# Substitutions in an antibody against an Oscillibacter DUF4313 protein

The surface this antibody covers is a stretch of strands and neighbouring loops on a DUF4313 domain-containing protein from Oscillibacter. It offers exposed proline, leucine and aromatic side chains, along with several charged ones.

Target sequence: MDIKSAPFHSPFGERELTVTVCSYAQNGRLAVSLLCKEDDFWEPYAFLTVNLPREPLQANEAFIKDFDENTGLLDFVLKNQLGTLCPDRGYSGRCAYPKIAFDMEKLREFDPEGVEKYLRKVQQKKRSPKGKER

Starting antibody Fv: VH: QVQLQESGPGLVKPSQTLSLTCSFSGFSLSTPGKGVGWIRQPSGKGLEWLAHITHKDKKTYNPSLKSRLTISKDTSKNQVSLKITSVTAADTAVYFCARITIGALVAVSWGQGTLVTVSS VL: DIQMTQSTSSLSASVGDRVTITCRASQSIDNALNWYQQKPGKAVKLLIYWHNKRMSGVPSRFSGSGSGTDYTLTISSLQQEDFATYFCQQSENPPLTFGQGTKLEIK

Predicted complex (target, then binder):
């Protein structure tokens, strides 16, 4: 299977990353994770998103980490048009997390199965009349 | 191909300092997202993470052992070292080094381990 | 610290059996669960990361599932080479913590 990937330009060199899509077990929210190409295989690189359950989100939105080990990943998201930066941020402790409105069709180009499973779960949640809401 | 190999003293007396070296090839610790960590396994027991170090020299230690641990790197030699001070019989274990993906904290490649026995 | 519990320390099964190994976290770890295989005399091998993603080169008979605090590793048709000890590990919060292991004996 041909896996779509995109360049990540870091100060220490270029990495070839791909995107995987799933949902957080805790609350069903969008979870986006990155794999990197090592020689002939893919291995986990980083969690792009963070789960901030008390912060409001739409189904295509998530908070991302763009500091420490994730430095440069906000630029990666924006340069590859994976989504748009929202004006509001999420908070945990003393850290602030950018909010991204992801382009789900762009994400589907990287992980069609993951996006399909995620959107199916979002539809099932909407059809539950007694599900707990925030 | 990523390979890691641990070396250590084999036998250490109580109260002494245990020094371990991880020599690795197939990657550089200057690469973003890569780190090296130390994990140990006492005989017949589970695995215990000890410490890891990143390409930016950020050091993270198991809090229960933090006062006794020192991790360091020599990027030019592709080596990472761990020192454990004031050892006791409880420090007898097989010691592994592993390549850690820092953004995911996953041990993606491991050495075969080296046994260290703390005995009088 | 997040404690990881593998309630079964040893498990016997025959070649061809479906085997399930369980792992429980003391608090929710939101998919940050990895599975490792350890064989005597060999380096520890990462099998599954992020609860259900298979590492390259790992046979498809290995699968992971679970959510929140309860996670499983399943071997759908046990093979002779699957005789090993299996560990879960959480990477939600440092310190990284492992389950105590489940030894799979083929009989």
């Amino acid at each position: 299977m041909d896996i779509k990937s995109a360049p990540f330009h870091s100060p220490f060199g270029e990495r070839e990353l791909t995107v995987t899509v799933c949902s957080y077990a805790q609350n069903g929210r969008l979870a986006v994770s990155l794999l990197c190409k090592e020689d002939d295989f893919w291995e986990p690189y980083a969690f792009l998103t963070v789960n901030l359950p008390r912060e409001p989100l739409q189904a295509n939105e998530a908070f991302i980490k763009d500091f420490d080990e994730n430095t440069g990943l906000l630029d990666f998201v924006l340069k590859n048009q994976l989504g748009t930066l929202c004006p509001d941020r999420g908070y945990s402790g003393r850290c602030a997390y950018p909010k991204i409105a992801f382009d789900m069709e762009k994400l589907r180009e990287f992980d069609p199965e993951g996006v399909e499973k995620y959107l199916r779960k979002v539809q099932q949640k909407k059809r539950s009349p007694k599900g707990k809401e925030r | 191909q990523v390979q890691l190999q641990e070396s250590g003293p084999g036998l250490v007396k109580p109260s002494q300092t245990l020094s371990l070296t991880c020599s690795f090839s197939g990657f550089s610790l200057s690469t973003p997202g890569k780190g090296v960590g130390w994990i140990r396994q006492p005989s017949g027991k589970g695995l215990e993470w000890l410490a890891h170090i990143t390409h930016k020299d950020k050091k993270t230690y198991n809090p229960s052992l933090k006062s006794r641990l020192t991790i360091s790197k020599d990027t030019s030699k592709n080596q990472v070292s761990l020192k454990i001070t004031s050892v006791t019989a409880a420090d007898t274990a097989v010691y592994f080094c592993a390549r850690i993906t820092i953004g995911a904290l996953v041990a993606v490649s491991w050495g075969q381990g080296t046994l260290v026995t703390v005995s009088s | 610290d997040i404690q990881m519990t593998q309630s079964t320390s040893s498990l016997s099964a025959s070649v061809g059996d479906r085997v399930t190994i369980t792992c429980r976290a003391s608090q929710s770890i939101d998919n940050a669960l990895n599975w490792y295989q350890q064989k005597p005399g060999k380096a520890v091998k990462l099998l599954i990361y992020w609860h259900n993603k298979r590492m390259s080169g790992v046979p498809s008979r290995f699968s992971g599932s679970g959510s929140g605090t309860d996670y499983t590793l399943t071997i759908s048709s046990l093979q002779q080479e699957d005789f090993a000890t299996y560990f879960c590990q959480q990477s939600e919060n440092p310190p990284l913590t492992f389950g105590q292991g489940t030894k799979l004996e083929i009989k």

Antibody residues are marked HC (heavy chain) or LC (light chain) and numbered sequentially along each chain; unmarked residues belong to the target. Each variant is built on the template, the best design so far. All structures and effects on binding come from computational modelling of the interface, not from measurement.

## HC valine 108 to phenylalanine

What is the net effect of this CDR-H3 substitution on binding?

Prediction: A large net loss. HC Val108 rests against Pro44, whereas the larger ring meets Phe41 and Glu43 instead. HC Val106 also loses Pro44, suggesting that the extra bulk disturbs packing around the proline.

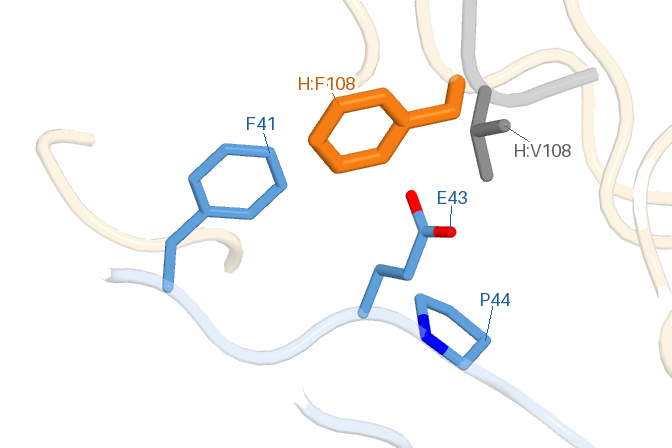
HC valine 108 to phenylalanine, with the old side chain gray, the new one orange, and target Phe41, Glu43 and Pro44 blue. Dashes in these pictures mark polar contacts in a single prediction; some don't hold up in repeat predictions, and the text doesn't count them.

## LC asparagine 31 to valine and tyrosine 49 to leucine

Is this pair likely to make the antibody stickier?

Prediction: No, likely far less sticky. LC Val31 touches Cys22 but cannot reproduce asparagine's hydrogen bond to the Ser23 backbone. In the framework, LC Leu49 keeps Pro44 but loses Leu35. Either loss could matter.

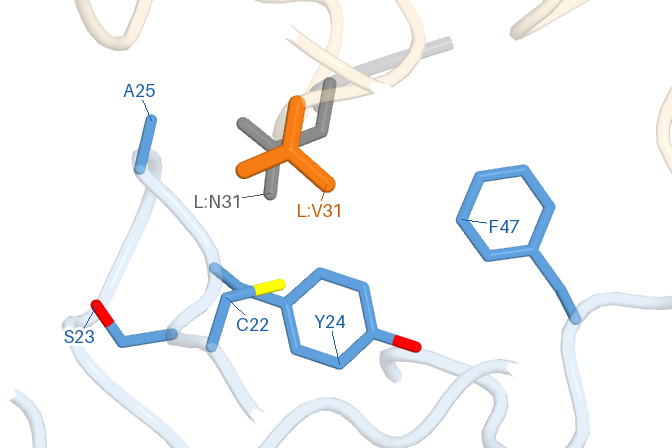
LC asparagine 31 to valine, near Cys22 and Ser23.

## HC proline 32 to leucine, alanine 104 to methionine and valine 108 to glutamate; LC tryptophan 50 to glutamine

Do these substitutions improve binding?

Prediction: No, they make it much worse. The variant cannot be placed reliably, so its contacts are unknown. One plausible cost is removing LC Trp50, whose ring spans a patch including Leu35, Pro44 and Phe47.

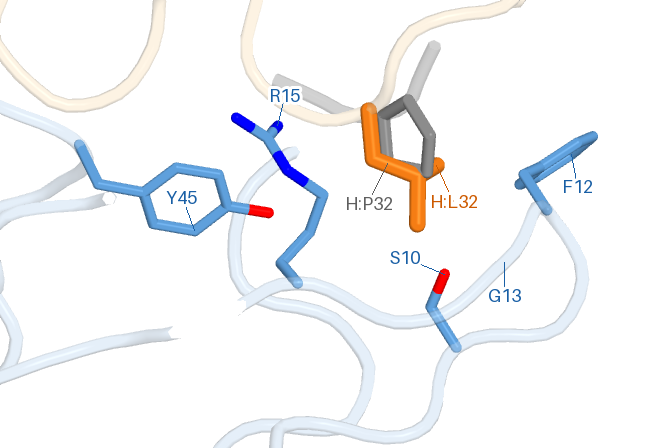
HC proline 32 to leucine, overlaid on the template's pose near Phe12 and Arg15.

## HC proline 32 to valine

What is the net effect of this CDR-H1 substitution?

Prediction: A net gain in binding, and the variant becomes the template. Valine retains proline's contacts with Phe12 and Arg15, adds packing against Ser10 and Arg15, and forms a backbone hydrogen bond with Phe12. Releasing proline's backbone constraint may help the loop settle. Elsewhere, HC Ala104 gains a backbone hydrogen bond with Tyr45.

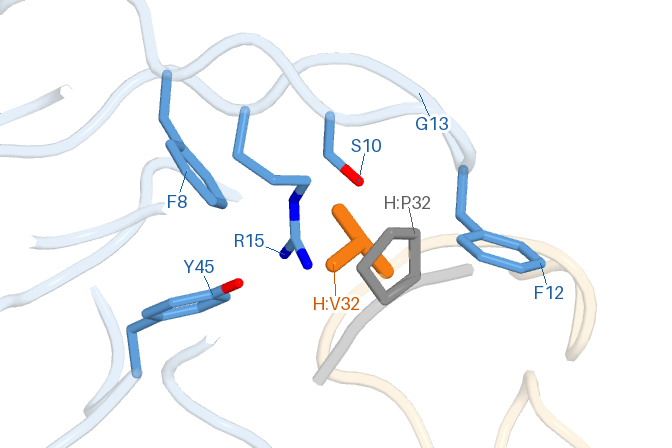
HC proline 32 to valine, near Ser10, Phe12 and Arg15.

## HC isoleucine 102 to tyrosine and alanine 104 to methionine; LC aspartate 30 to threonine and tryptophan 50 to methionine

Is this variant likely to be stickier?

Prediction: No, likely much less sticky. LC Met50 keeps only Phe47 from tryptophan's broad footprint, and HC Met104 trades the Tyr45 backbone bond for packing. HC Tyr102 and LC Thr30 preserve contacts with Glu69 and Tyr24 respectively, making the methionines the likelier culprits.

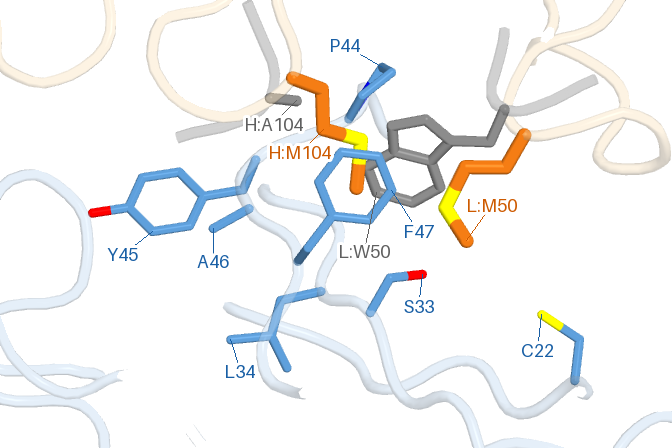
LC tryptophan 50 to methionine and HC alanine 104 to methionine, near Pro44, Tyr45 and Phe47.

## HC arginine 99 to aspartate and threonine 101 to arginine; LC serine 56 to lysine and serine 91 to threonine

Does this combination improve binding?

Prediction: No, binding is far worse, and no dependable pose emerges. HC Arg99 forms a salt bridge with Glu43 in the template, so aspartate may turn attraction into repulsion, though its effect is not isolated.

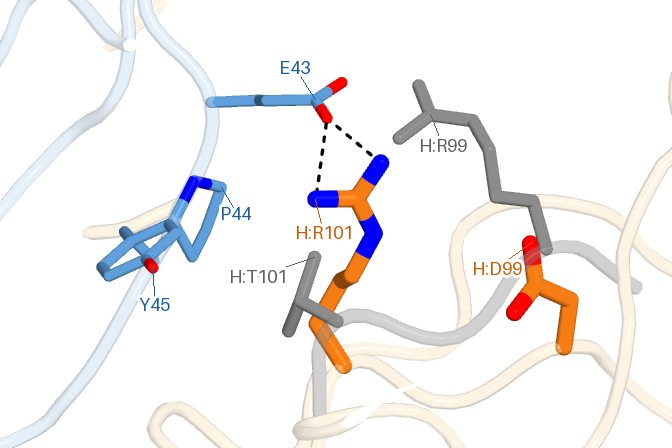
HC threonine 101 to arginine and arginine 99 to aspartate, near Glu43 and Pro44.

## HC glycine 103 to histidine

What is the net effect of adding this side chain to CDR-H3?

Prediction: A large net loss in binding. Glycine only grazes the target, while histidine packs against and hydrogen-bonds to Tyr45 and Glu69. HC Val32 loses its Ser10 contact and Phe12 backbone bond, but the contacts do not clearly explain so large a drop.

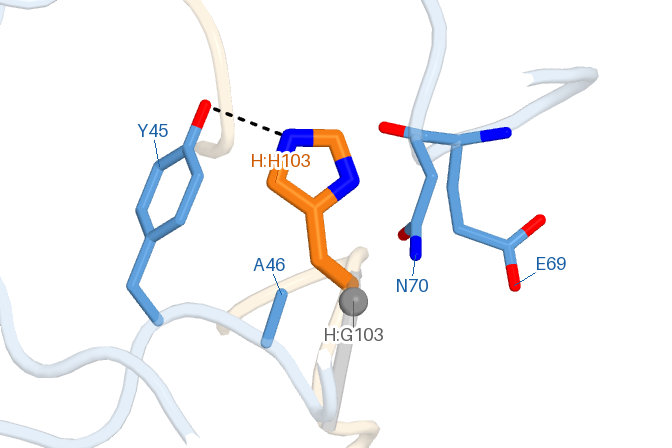
HC glycine 103 to histidine, near Tyr45, Ala46 and Glu69.

## HC histidine 55 to tyrosine and threonine 101 to alanine

Is this pair likely to make the antibody stickier?

Prediction: Yes, likely stickier, and both substitutions enter the template. In CDR-H2, HC Tyr55 lies against Phe12 as histidine does, while HC Ala101 largely gives up threonine's contact with Pro44. Better aromatic packing or less crowding might help; the contacts do not settle it.

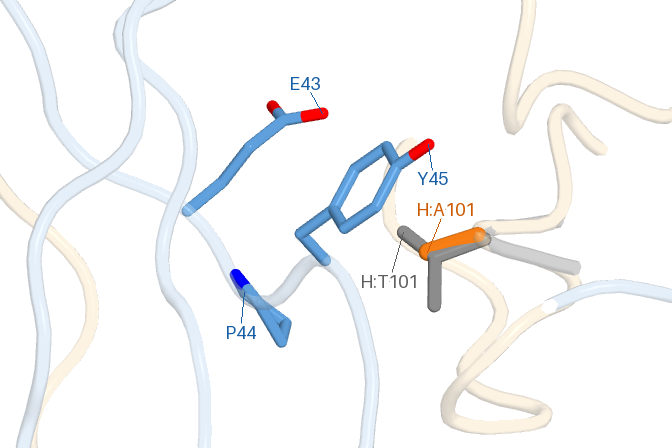
HC threonine 101 to alanine, near Pro44 and Tyr45.

## LC tryptophan 50 to tyrosine and methionine 55 to arginine

Do these CDR-L2 substitutions improve binding?

Prediction: No, they are roughly neutral, so the template stands. LC Tyr50 covers much of tryptophan's patch and hydrogen-bonds to the target backbone, suggesting that another aromatic ring can serve. LC Arg55 replaces packing against Glu43 with a salt bridge.

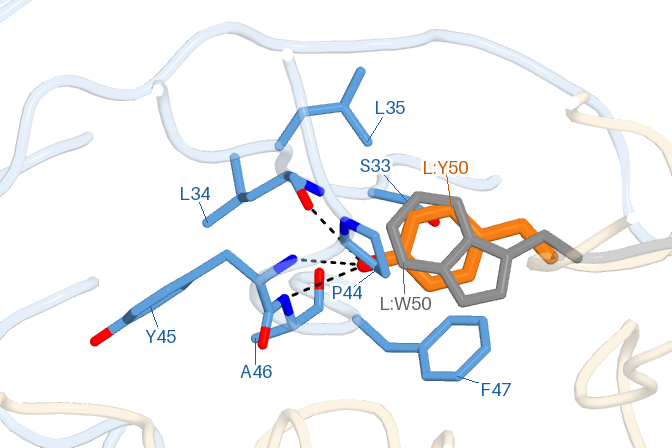
LC tryptophan 50 to tyrosine, near Leu35, Pro44 and Phe47.

## HC valine 106 to isoleucine; LC alanine 32 to glutamate, histidine 51 to methionine and methionine 55 to phenylalanine

What is the net effect of these substitutions together?

Prediction: A net gain in binding, and all four are carried forward. LC Phe55 keeps methionine's Glu43 contact and adds Phe41 and Pro44. LC Met51 reaches Ala25, where histidine has no steady partner. HC Ile106 stays on Pro44 and LC Glu32 on Phe47. Broader nonpolar packing is a plausible reason, although no single substitution can take the credit.

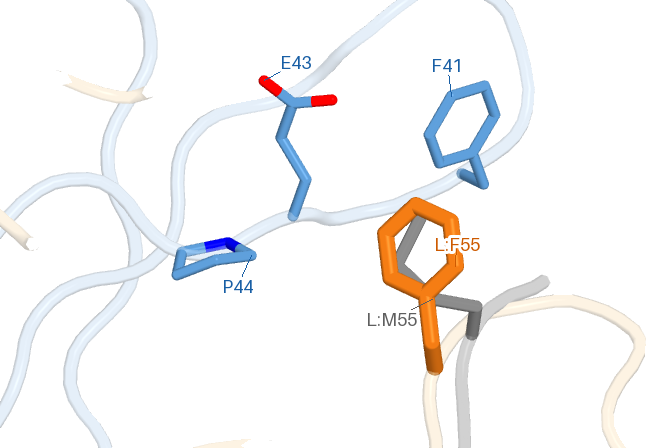
LC methionine 55 to phenylalanine, near Phe41, Glu43 and Pro44.

## HC lysine 56 to methionine

Is this CDR-H2 variant likely to be stickier?

Prediction: No, likely unchanged, and it is not kept. Methionine maintains the Phe12 contact and also touches Asp68 and Glu69, acidic residues that may offer a nonpolar side chain little.

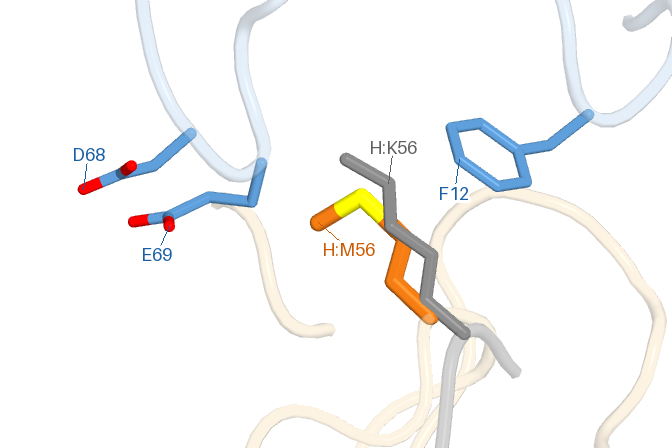
HC lysine 56 to methionine, near Phe12, Asp68 and Glu69.

## HC arginine 99 to lysine and glycine 103 to asparagine

Does this CDR-H3 pair improve binding?

Prediction: No, it is roughly neutral, leaving the template in place. HC Lys99 preserves the Glu43 salt bridge. HC Asn103 meets Tyr45, Ala46 and Glu69, much as histidine does in the earlier variant. Its smaller size may fit better, though the surrounding design also differs.

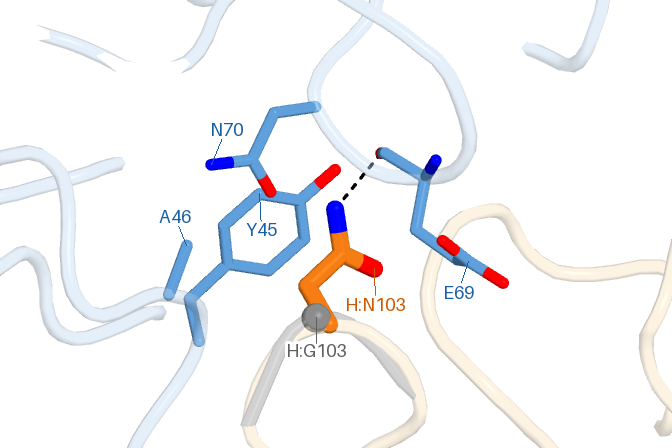
HC glycine 103 to asparagine, near Tyr45, Ala46 and Glu69.

## HC lysine 34 to asparagine

What is the net effect of removing this CDR-H1 charge?

Prediction: Essentially no net effect on binding, so lysine stays. HC Lys34 pairs with Glu38 but also sits near the positive Arg15. Asparagine removes both attraction and repulsion, which may cancel.

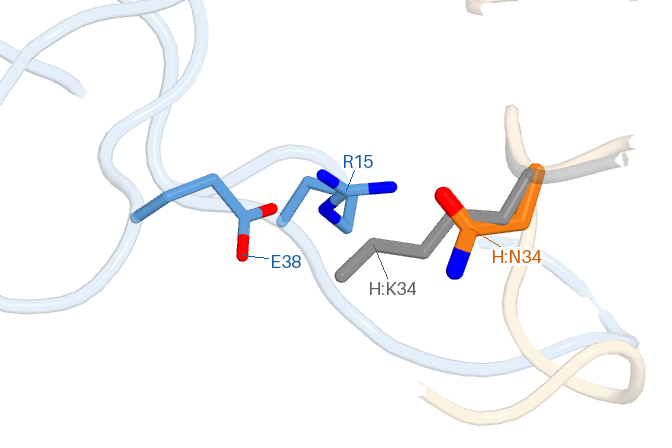
HC lysine 34 to asparagine, near Arg15 and Glu38.

## HC serine 30 to isoleucine and tyrosine 55 to phenylalanine; LC serine 28 to tyrosine and tryptophan 50 to valine

Is this combination likely to be stickier?

Prediction: No, likely far less sticky. HC Ile30 and LC Tyr28 remain peripheral, and HC Phe55 keeps Phe12. LC Val50, however, reaches only Phe47, and the bond between HC Ala104 and Tyr45 disappears. Losing the tryptophan ring is again the suspected cause.

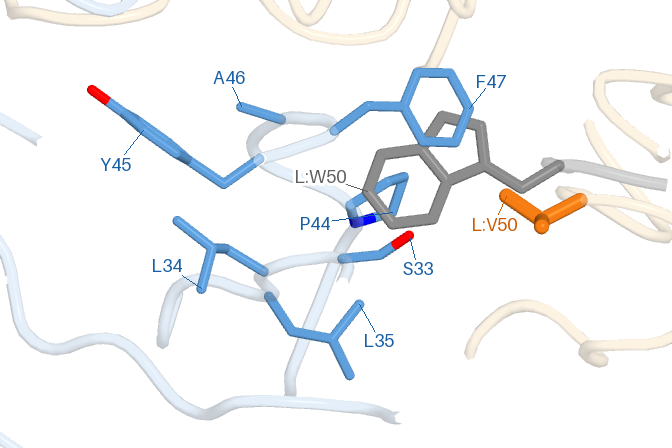
LC tryptophan 50 to valine, near Leu35, Pro44 and Phe47.

## HC serine 30 to glutamate

Does this CDR-H1 substitution improve binding?

Prediction: No, it is roughly neutral and is not adopted. Both side chains merely brush Phe12, probably leaving the new charge without a partner.

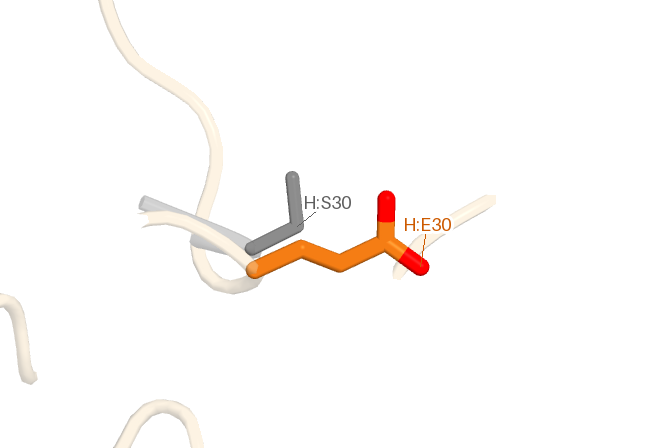
HC serine 30 to glutamate, with no target residue close enough to draw.

## What this target wants from a binder

The best design combines HC Val32, Tyr55, Ala101 and Ile106 with LC Glu32, Met51 and Phe55. Its interface is confidently modelled, and its predicted binding is far better than the starting antibody's.

Final sequence: VH: QVQLQESGPGLVKPSQTLSLTCSFSGFSLSTVGKGVGWIRQPSGKGLEWLAHITYKDKKTYNPSLKSRLTISKDTSKNQVSLKITSVTAADTAVYFCARIAIGALIAVSWGQGTLVTVSS VL: DIQMTQSTSSLSASVGDRVTITCRASQSIDNELNWYQQKPGKAVKLLIYWMNKRFSGVPSRFSGSGSGTDYTLTISSLQQEDFATYFCQQSENPPLTFGQGTKLEIK

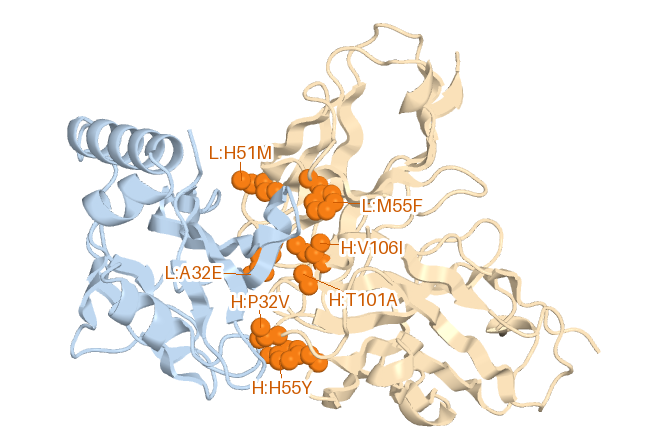
The final complex, with the target pale blue, the antibody pale orange and substituted side chains as orange spheres.

The predictions favor broad nonpolar coverage of Leu35, Phe41, Pro44 and Phe47, using aromatic rings at LC positions 49, 50 and 55 and aliphatic side chains at HC positions 106 and 108. They also favor HC Val32 and Tyr55 against Phe12, a positive charge at HC position 99 facing Glu43, and a small HC Ala104 whose backbone pairs with Tyr45.

They argue against phenylalanine at HC position 108, histidine at HC position 103 and nonaromatic residues at LC position 50. Of all these preferences, only those at HC positions 32, 103 and 108 rest on single substitutions; the others are inferred from combinations.